An arginine on one of the target's helices stands out at this binding site, offering a positive charge, a long side chain to lean against, and a backbone within reach of hydrogen bonds. The target is a TfoX/Sxy family DNA transformation protein from Caulobacteraceae, possibly a single domain of it, and the binder is a nanobody of 118 residues.

The target sequence: MDRPVSELRGLGTVSSRLLASVGILRESDLRALGPVEAFARVRMAADPKVSLNLLYAMQAALLGIDWRQLAPEVRRALRDEALGQRPGRS

The starting nanobody: EVQLVESGGGLVQPGGSLTLSCAASGFIFSIYTMAWYRQAPGKKRELVAGVFLSGITQYMDSVKGRFTISRDNAKNSVYLQMNSLRAEDTAVYYCAALGYGRNAKDYWGQGTLVTVSS

All structures and outcomes here come from computation, not experiment. Numbering is sequential along each chain and follows no antibody scheme.

At the start, the binder's CDR3 loop lies against that arginine, Arg31, while CDR2 and the framework meet a stretch of the target from Gln59 to Val74. Each mutant is made from the current lead, initially the starting nanobody.

Would the binder bind better or worse after R102Y, at a CDR3 arginine that only grazes the target's Ala32? Neither: binding is predicted to be similar, and Arg102 stays. The tyrosine makes equally faint contact, so neither side chain seems to contribute much.

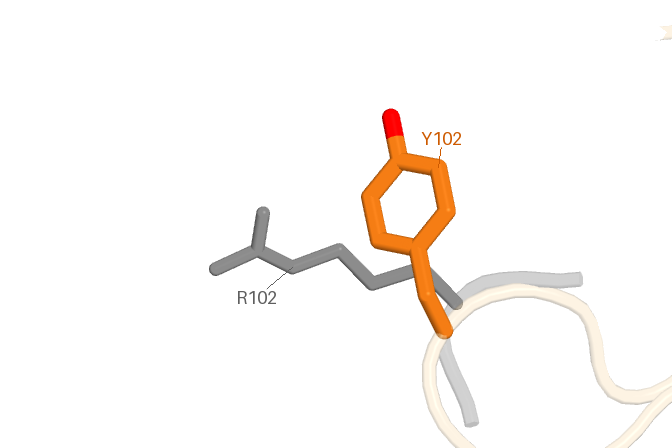
R102Y, with the old side chain gray and the new one orange; target residues, blue in these close-ups, are too distant to appear here. Each close-up shows one of several predicted models, with close polar atoms joined by dashes; the description keeps to bonds found in a majority of the models.

The binder's Tyr100 rests against the target's Arg31, Gly34, Pro35 and Leu62 and hydrogen bonds to Gln59. Can you tell me whether Y100A damages the interface? No, predicted binding holds, though the change is not kept. Alanine merely brushes Arg31, which suggests that the ring's contacts are worth little, or are offset by the cost of accommodating it.

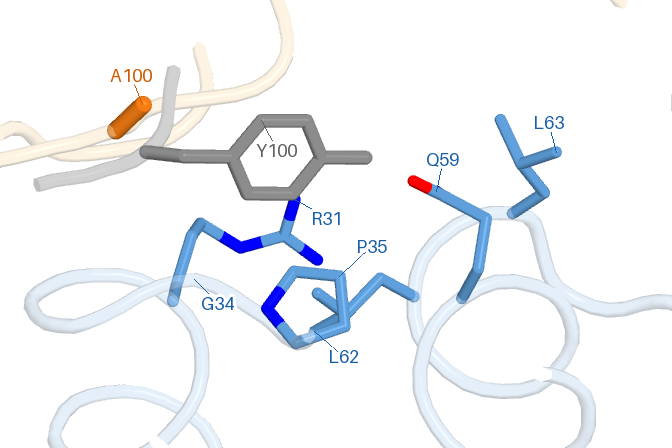
Y100A among the target's Arg31, Gly34, Pro35, Gln59, Leu62 and Leu63.

How would you evaluate L98Y, at a CDR3 leucine in light contact with the target's Arg31, Leu62 and Leu63? Predicted affinity decreases, so Leu98 stays. The mutant cannot be placed reliably on the target, and any idea that the ring crowds this spot remains a guess.

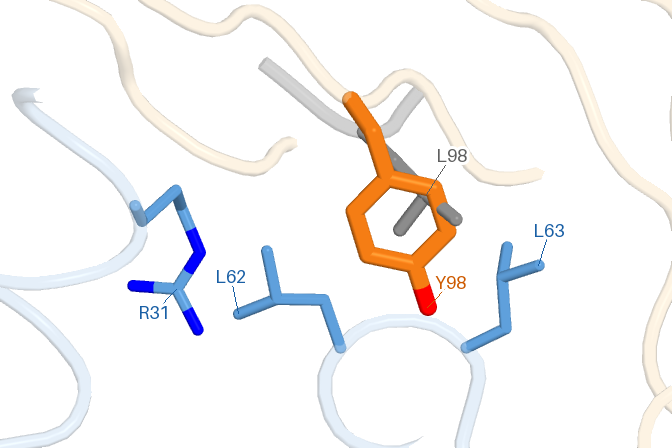
L98Y beside the target's Arg31, Leu62 and Leu63.

Return to the binder's Tyr100, with its ring against the target and its hydrogen bond to Gln59. Is binding better or worse after Y100N? Far better, by prediction, and this mutant becomes the current lead. Asn100 keeps the Gln59 bond and the Pro35 contact. The backbone of the binder's Gly99 gains a hydrogen bond to the target's Arg31, while that of Gly101 loses one to Ala32. Perhaps a compact polar side chain lets the loop settle while still reaching Gln59, a combination that neither tyrosine nor alanine offers.

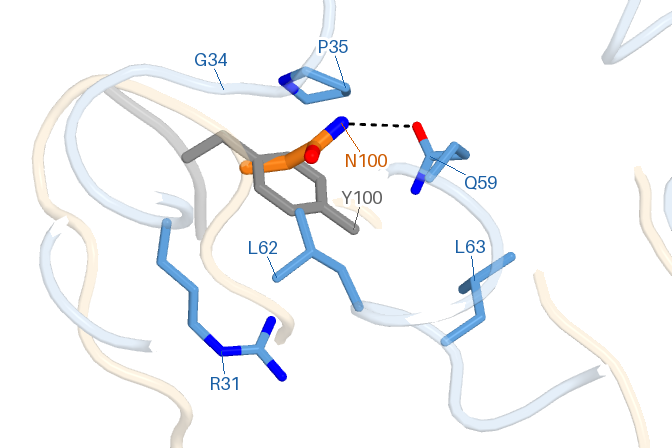
Y100N among the target's Arg31, Gly34, Pro35, Gln59, Leu62 and Leu63.

Does G99K, at the glycine whose backbone now bonds to the target's Arg31, damage the interface? Yes, binding is expected to suffer badly, and Gly99 stays. Lysine only skims Arg31, and the binder's Asn100 loses its bond to Gln59 while gaining contact with Gly34. The loop may need glycine's flexibility here, and a positive charge near an arginine could add repulsion.

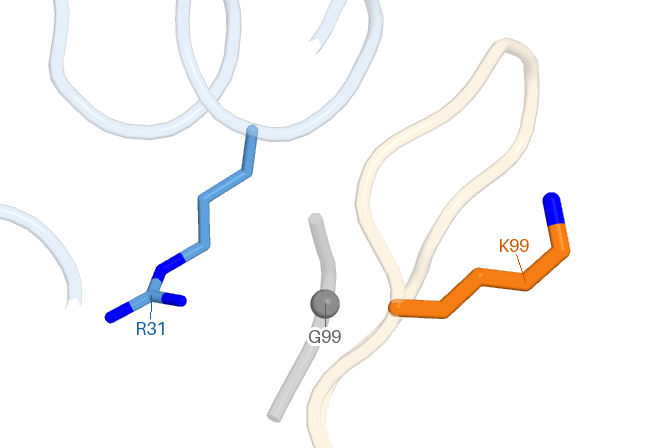
G99K beside the target's Arg31.

The binder's Gly101 bonds to the target's Arg31, backbone to backbone. What does G101A do to affinity? Nothing discernible in the prediction, so the current lead stands. Alanine sits loosely by Arg31 and Ala32. The binder's Gly99 loses its bond to Arg31, Asn100 lets go of Pro35 and Gln59, and Ala104 gains contact with the target's Ser28. The contacts do not explain why these losses cost so little.

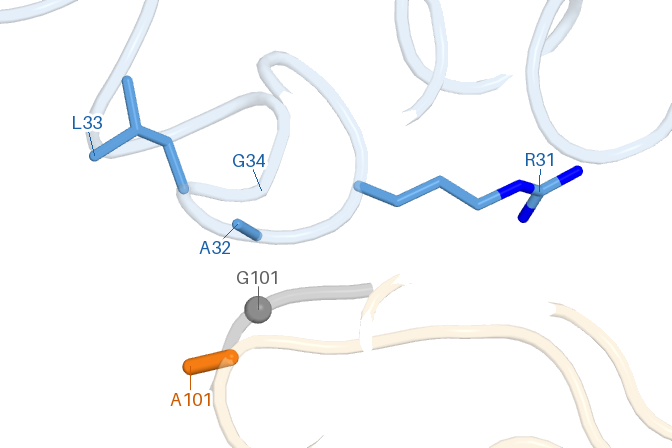
G101A with the target's Arg31, Ala32, Leu33 and Gly34.

Would binding be better or worse after G101L, at the same glycine bonded to the target's Arg31? Worse, the prediction says, and the change is dropped. Leucine reaches the target's Leu33, and the binder's Ala104 again meets Ser28. However, the backbone bonds to Arg31 disappear, as do the contacts of the binder's Asn100 with Pro35 and Ile56 with Glu73. The added bulk probably displaces the loop.

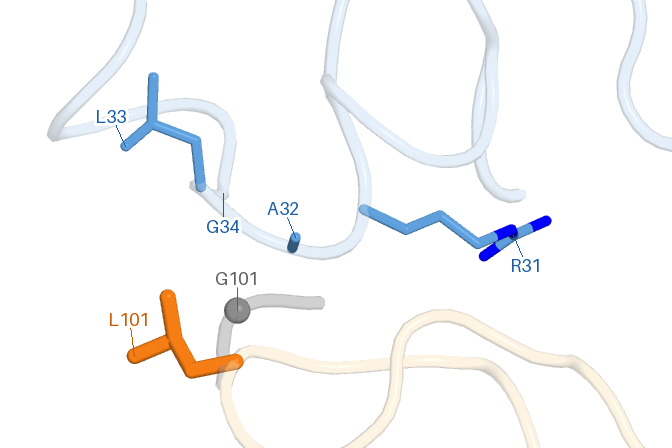
G101L with the target's Arg31, Ala32, Leu33 and Gly34.

Can you say whether G101V, a shorter branched side chain at this backbone partner of the target's Arg31, harms the interface? Yes, modelled binding suffers, and Gly101 remains. Valine also leans on Leu33, while the backbone bonds to Arg31 go and the binder's Asn100 releases Pro35 and Gln59. This position seems to tolerate a methyl group, but not a branched hydrocarbon.

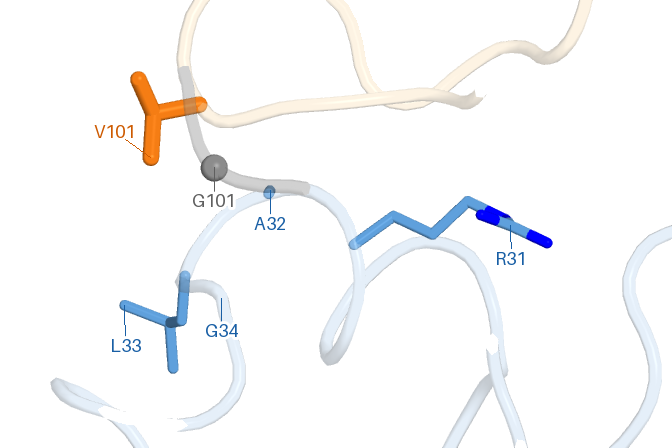
G101V with the target's Arg31, Ala32, Leu33 and Gly34.

What is the effect of K105Y, at a CDR3 lysine with no lasting contact with the target? Predicted affinity increases, and the current lead is now Y100N+K105Y. Tyrosine finds no steady partner either. The binder's Ala104 gains contact with the target's Ser28, while Asn100 stops resting on Pro35 and Asp106 on Arg31, though its salt bridge survives. The benefit is presumably indirect, through loop shape or the removal of a positive charge.

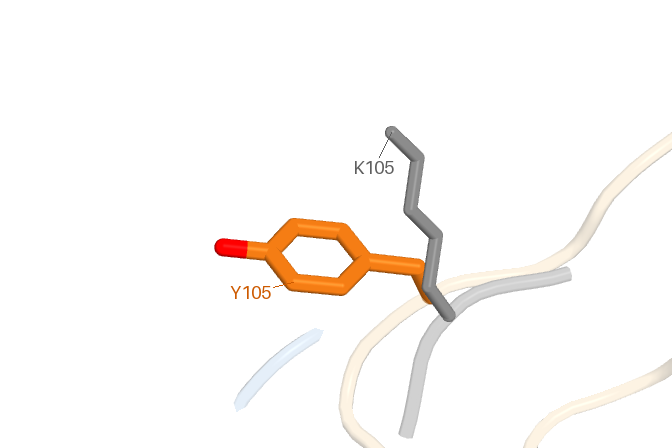
K105Y, with no target residue near enough to draw.

In CDR2, Thr57 lies just within reach of the target's Ala71, Glu73 and Val74. Better or worse after T57N? Neither, binding is expected to be similar, and Thr57 stays. Asparagine is just as marginal, so this position seems peripheral. The binder's Asp106 settles back against Arg31 without evident benefit.

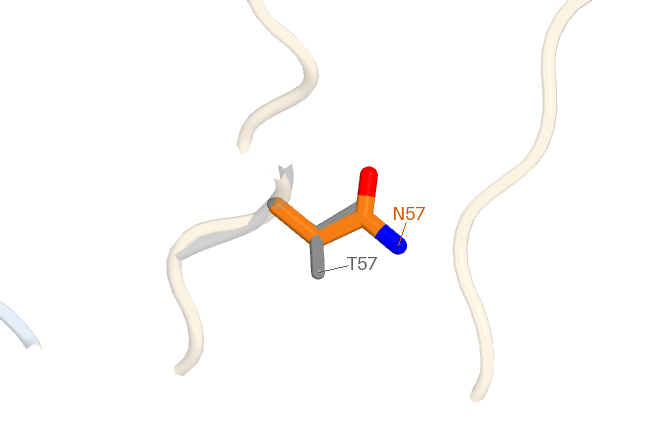
T57N, shown without target residues because none is close enough.

Its neighbor Ile56 presses against the target's Glu73 and Val74. Does I56Y damage the interface? Yes, predicted binding suffers severely, so the current lead stands. No dependable bound arrangement emerges, leaving no new contacts to inspect. A long aromatic side chain may simply be too large to fit against this helix.

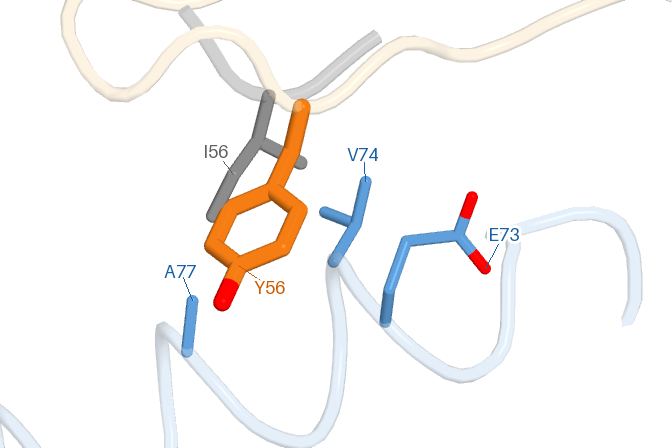
I56Y facing the target's Glu73, Val74 and Ala77.

How would you judge A104V, at the CDR3 alanine that rests on the target's Ser28? Computed affinity falls sharply, and Ala104 stays. Valine contacts Ala32 instead. Although the binder's Asp106 regains close contact with Arg31, Asn100 loses its bond to Gln59 and Arg102 loses a backbone bond it has been making with Ala32. Two extra methyl groups appear sufficient to shift the loop.

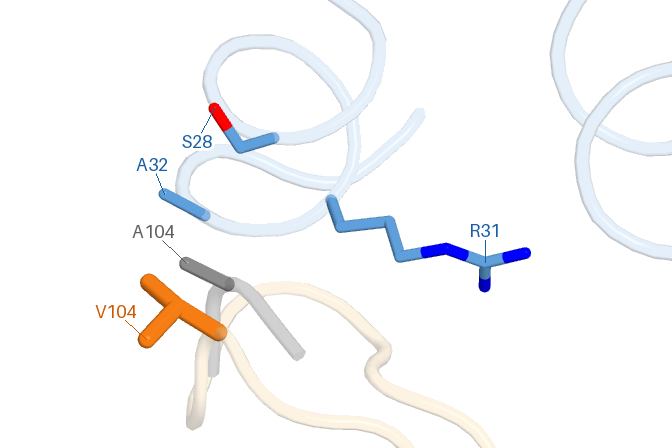
A104V near the target's Ser28, Arg31 and Ala32.

The binder's Asp106 forms a salt bridge with the target's Arg31, but also sits near the negative charge of its Glu27. Would D106L bind better or worse? Worse, as modelled, and it is set aside. Leucine and the binder's Ala104 both lie against Arg31, but the hydrogen bonds from Gly99 and Asn100 vanish. Farther off, the binder's Met60 meets the target's Ile65 and Gln69 as Gln58 leaves Ile65. Nonpolar contact seems a poor substitute for a polar link to the arginine.

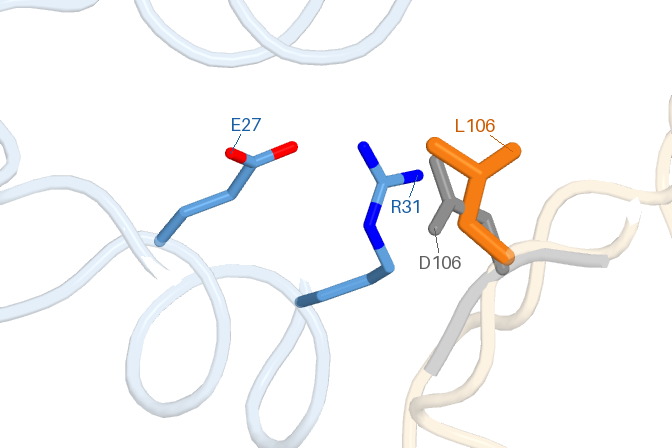
D106L with the target's Glu27 and Arg31.

Can you tell me whether D106T, replacing the same aspartate near the target's Arg31 and Glu27, damages the interface? No, it is predicted to benefit binding, and the current lead becomes Y100N+K105Y+D106T. Threonine hydrogen bonds to Arg31. Both it and leucine remove the like charge near Glu27, but only threonine keeps a polar link to the arginine, which likely makes the difference.

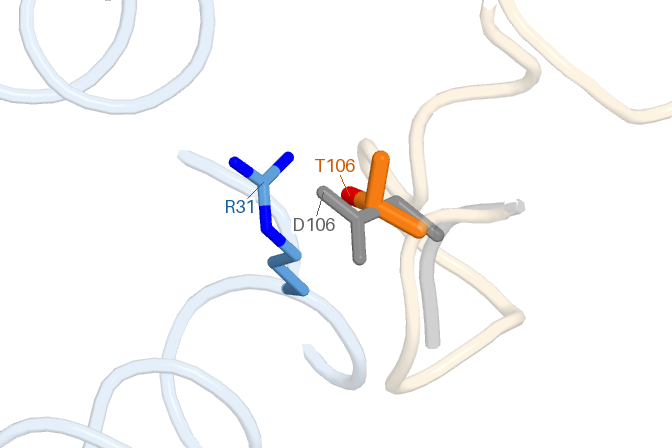
D106T beside the target's Arg31.

What happens to affinity with N100G, at the asparagine that bonds to the target's Gln59? It drops steeply in the prediction, so Asn100 stays. Glycine has only glancing contact with Arg31, and the binder's Arg102 loses its backbone bond to Ala32. Asparagine probably helps organize the loop as well as supplying a bond of its own.

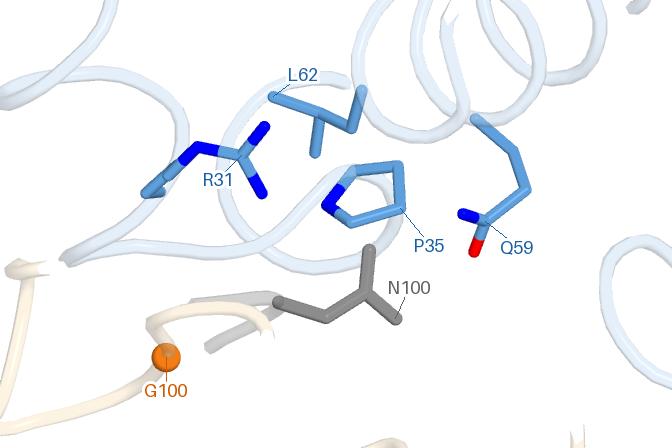
N100G among the target's Arg31, Pro35, Gln59 and Leu62.

Would binding be better or worse after I56V, which shortens the isoleucine lying against the target's Glu73 and Val74? Neither, it is computed to be similar, and Ile56 is retained. Valine keeps both contacts, and the binder's Phe52 gains one with the target's Leu63. A compact branched side chain apparently suffices here.

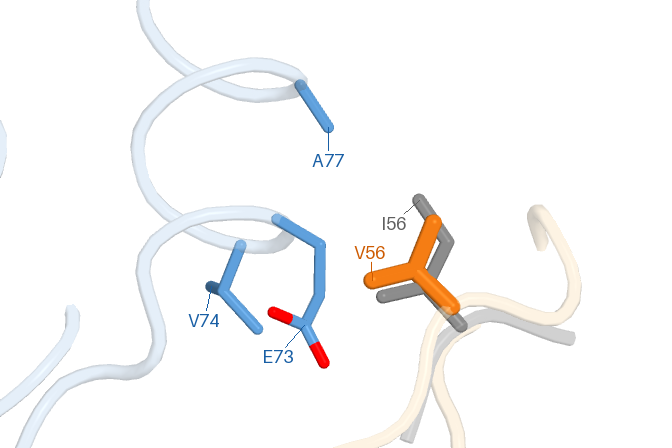
I56V facing the target's Glu73, Val74 and Ala77.

The binder's Asn103 shares a backbone hydrogen bond with the target's Ala32. Does N103M hurt the interface? Yes, binding is expected to weaken, and Asn103 stays. Methionine loses that bond and hardly reaches Arg31. A side chain can influence its own backbone's shape, and asparagine may favor the geometry this bond requires.

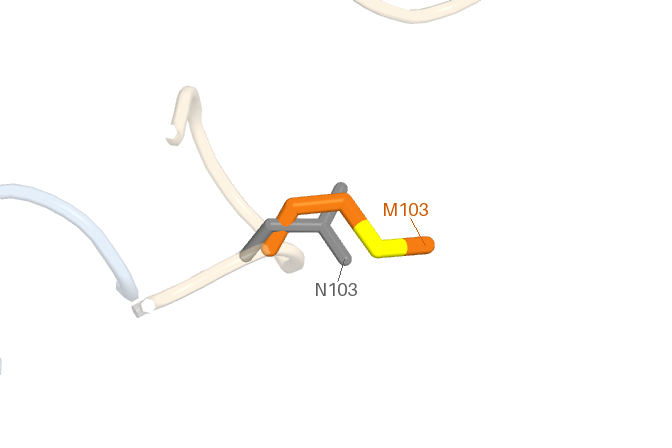
N103M, with no target residue close enough to show.

How would you evaluate G99L, at the glycine whose backbone bonds to the target's Arg31? Predicted affinity decreases greatly, and the current lead stands. The mutant's placement is too uncertain for its contacts to be read. Since uncharged leucine and charged lysine both fare badly, limited room or a need for glycine's flexibility is a likelier reason than charge alone.

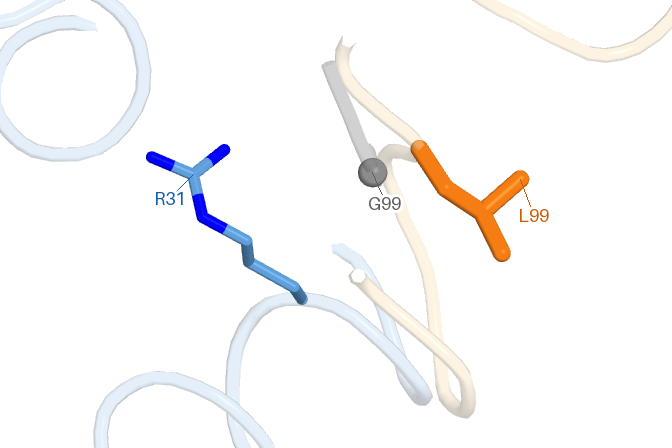
G99L laid onto the earlier design's pose, beside the target's Arg31.

The best design overall is Y100N+K105Y+D106T, which is predicted to bind far better than the start and has a confidently modelled interface.

Its sequence: EVQLVESGGGLVQPGGSLTLSCAASGFIFSIYTMAWYRQAPGKKRELVAGVFLSGITQYMDSVKGRFTISRDNAKNSVYLQMNSLRAEDTAVYYCAALGNGRNAYTYWGQGTLVTVSS

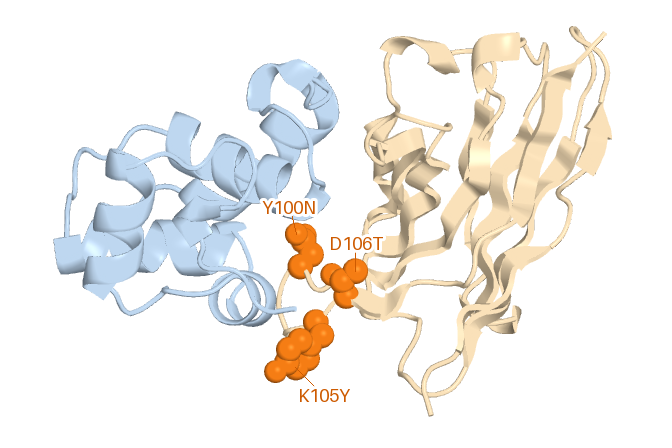
The whole final complex, with the target pale blue, the binder pale orange and the side chains that differ from the start as orange spheres.

So what does this target want from a binder? The predictions favor a CDR3 that grips largely with its backbone, Gly99 and Gly101 bonding to the target's Arg31, and Arg102 and Asn103 to its Ala32. They favor compact side chains around that grip: Asn100 for the target's Gln59, Ala104 against Ser28, and a neutral, polar Thr106 for Arg31. Tyrosine is preferred to lysine at binder position 105, apparently for indirect reasons.

On the other patch, the predictions favor isoleucine or valine at binder position 56, against the target's Glu73 and Val74. The binder's Tyr37 bonds to the backbone of Leu63, its Leu47 meets Ile65, and its Phe52 covers Gln59 and Val74. Its Gln58 lies against Ile65 and Leu70 and bonds to the backbones of Gln69 and Ala71. Alternatives to these four binder residues are untested.

The predictions advise against tyrosine at binder positions 56 and 98, large side chains at 99 and 101, glycine at 100, methionine at 103, valine at 104 and leucine at 106. On this surface, they generally reward preserving the loop's hydrogen bonds over adding bulk.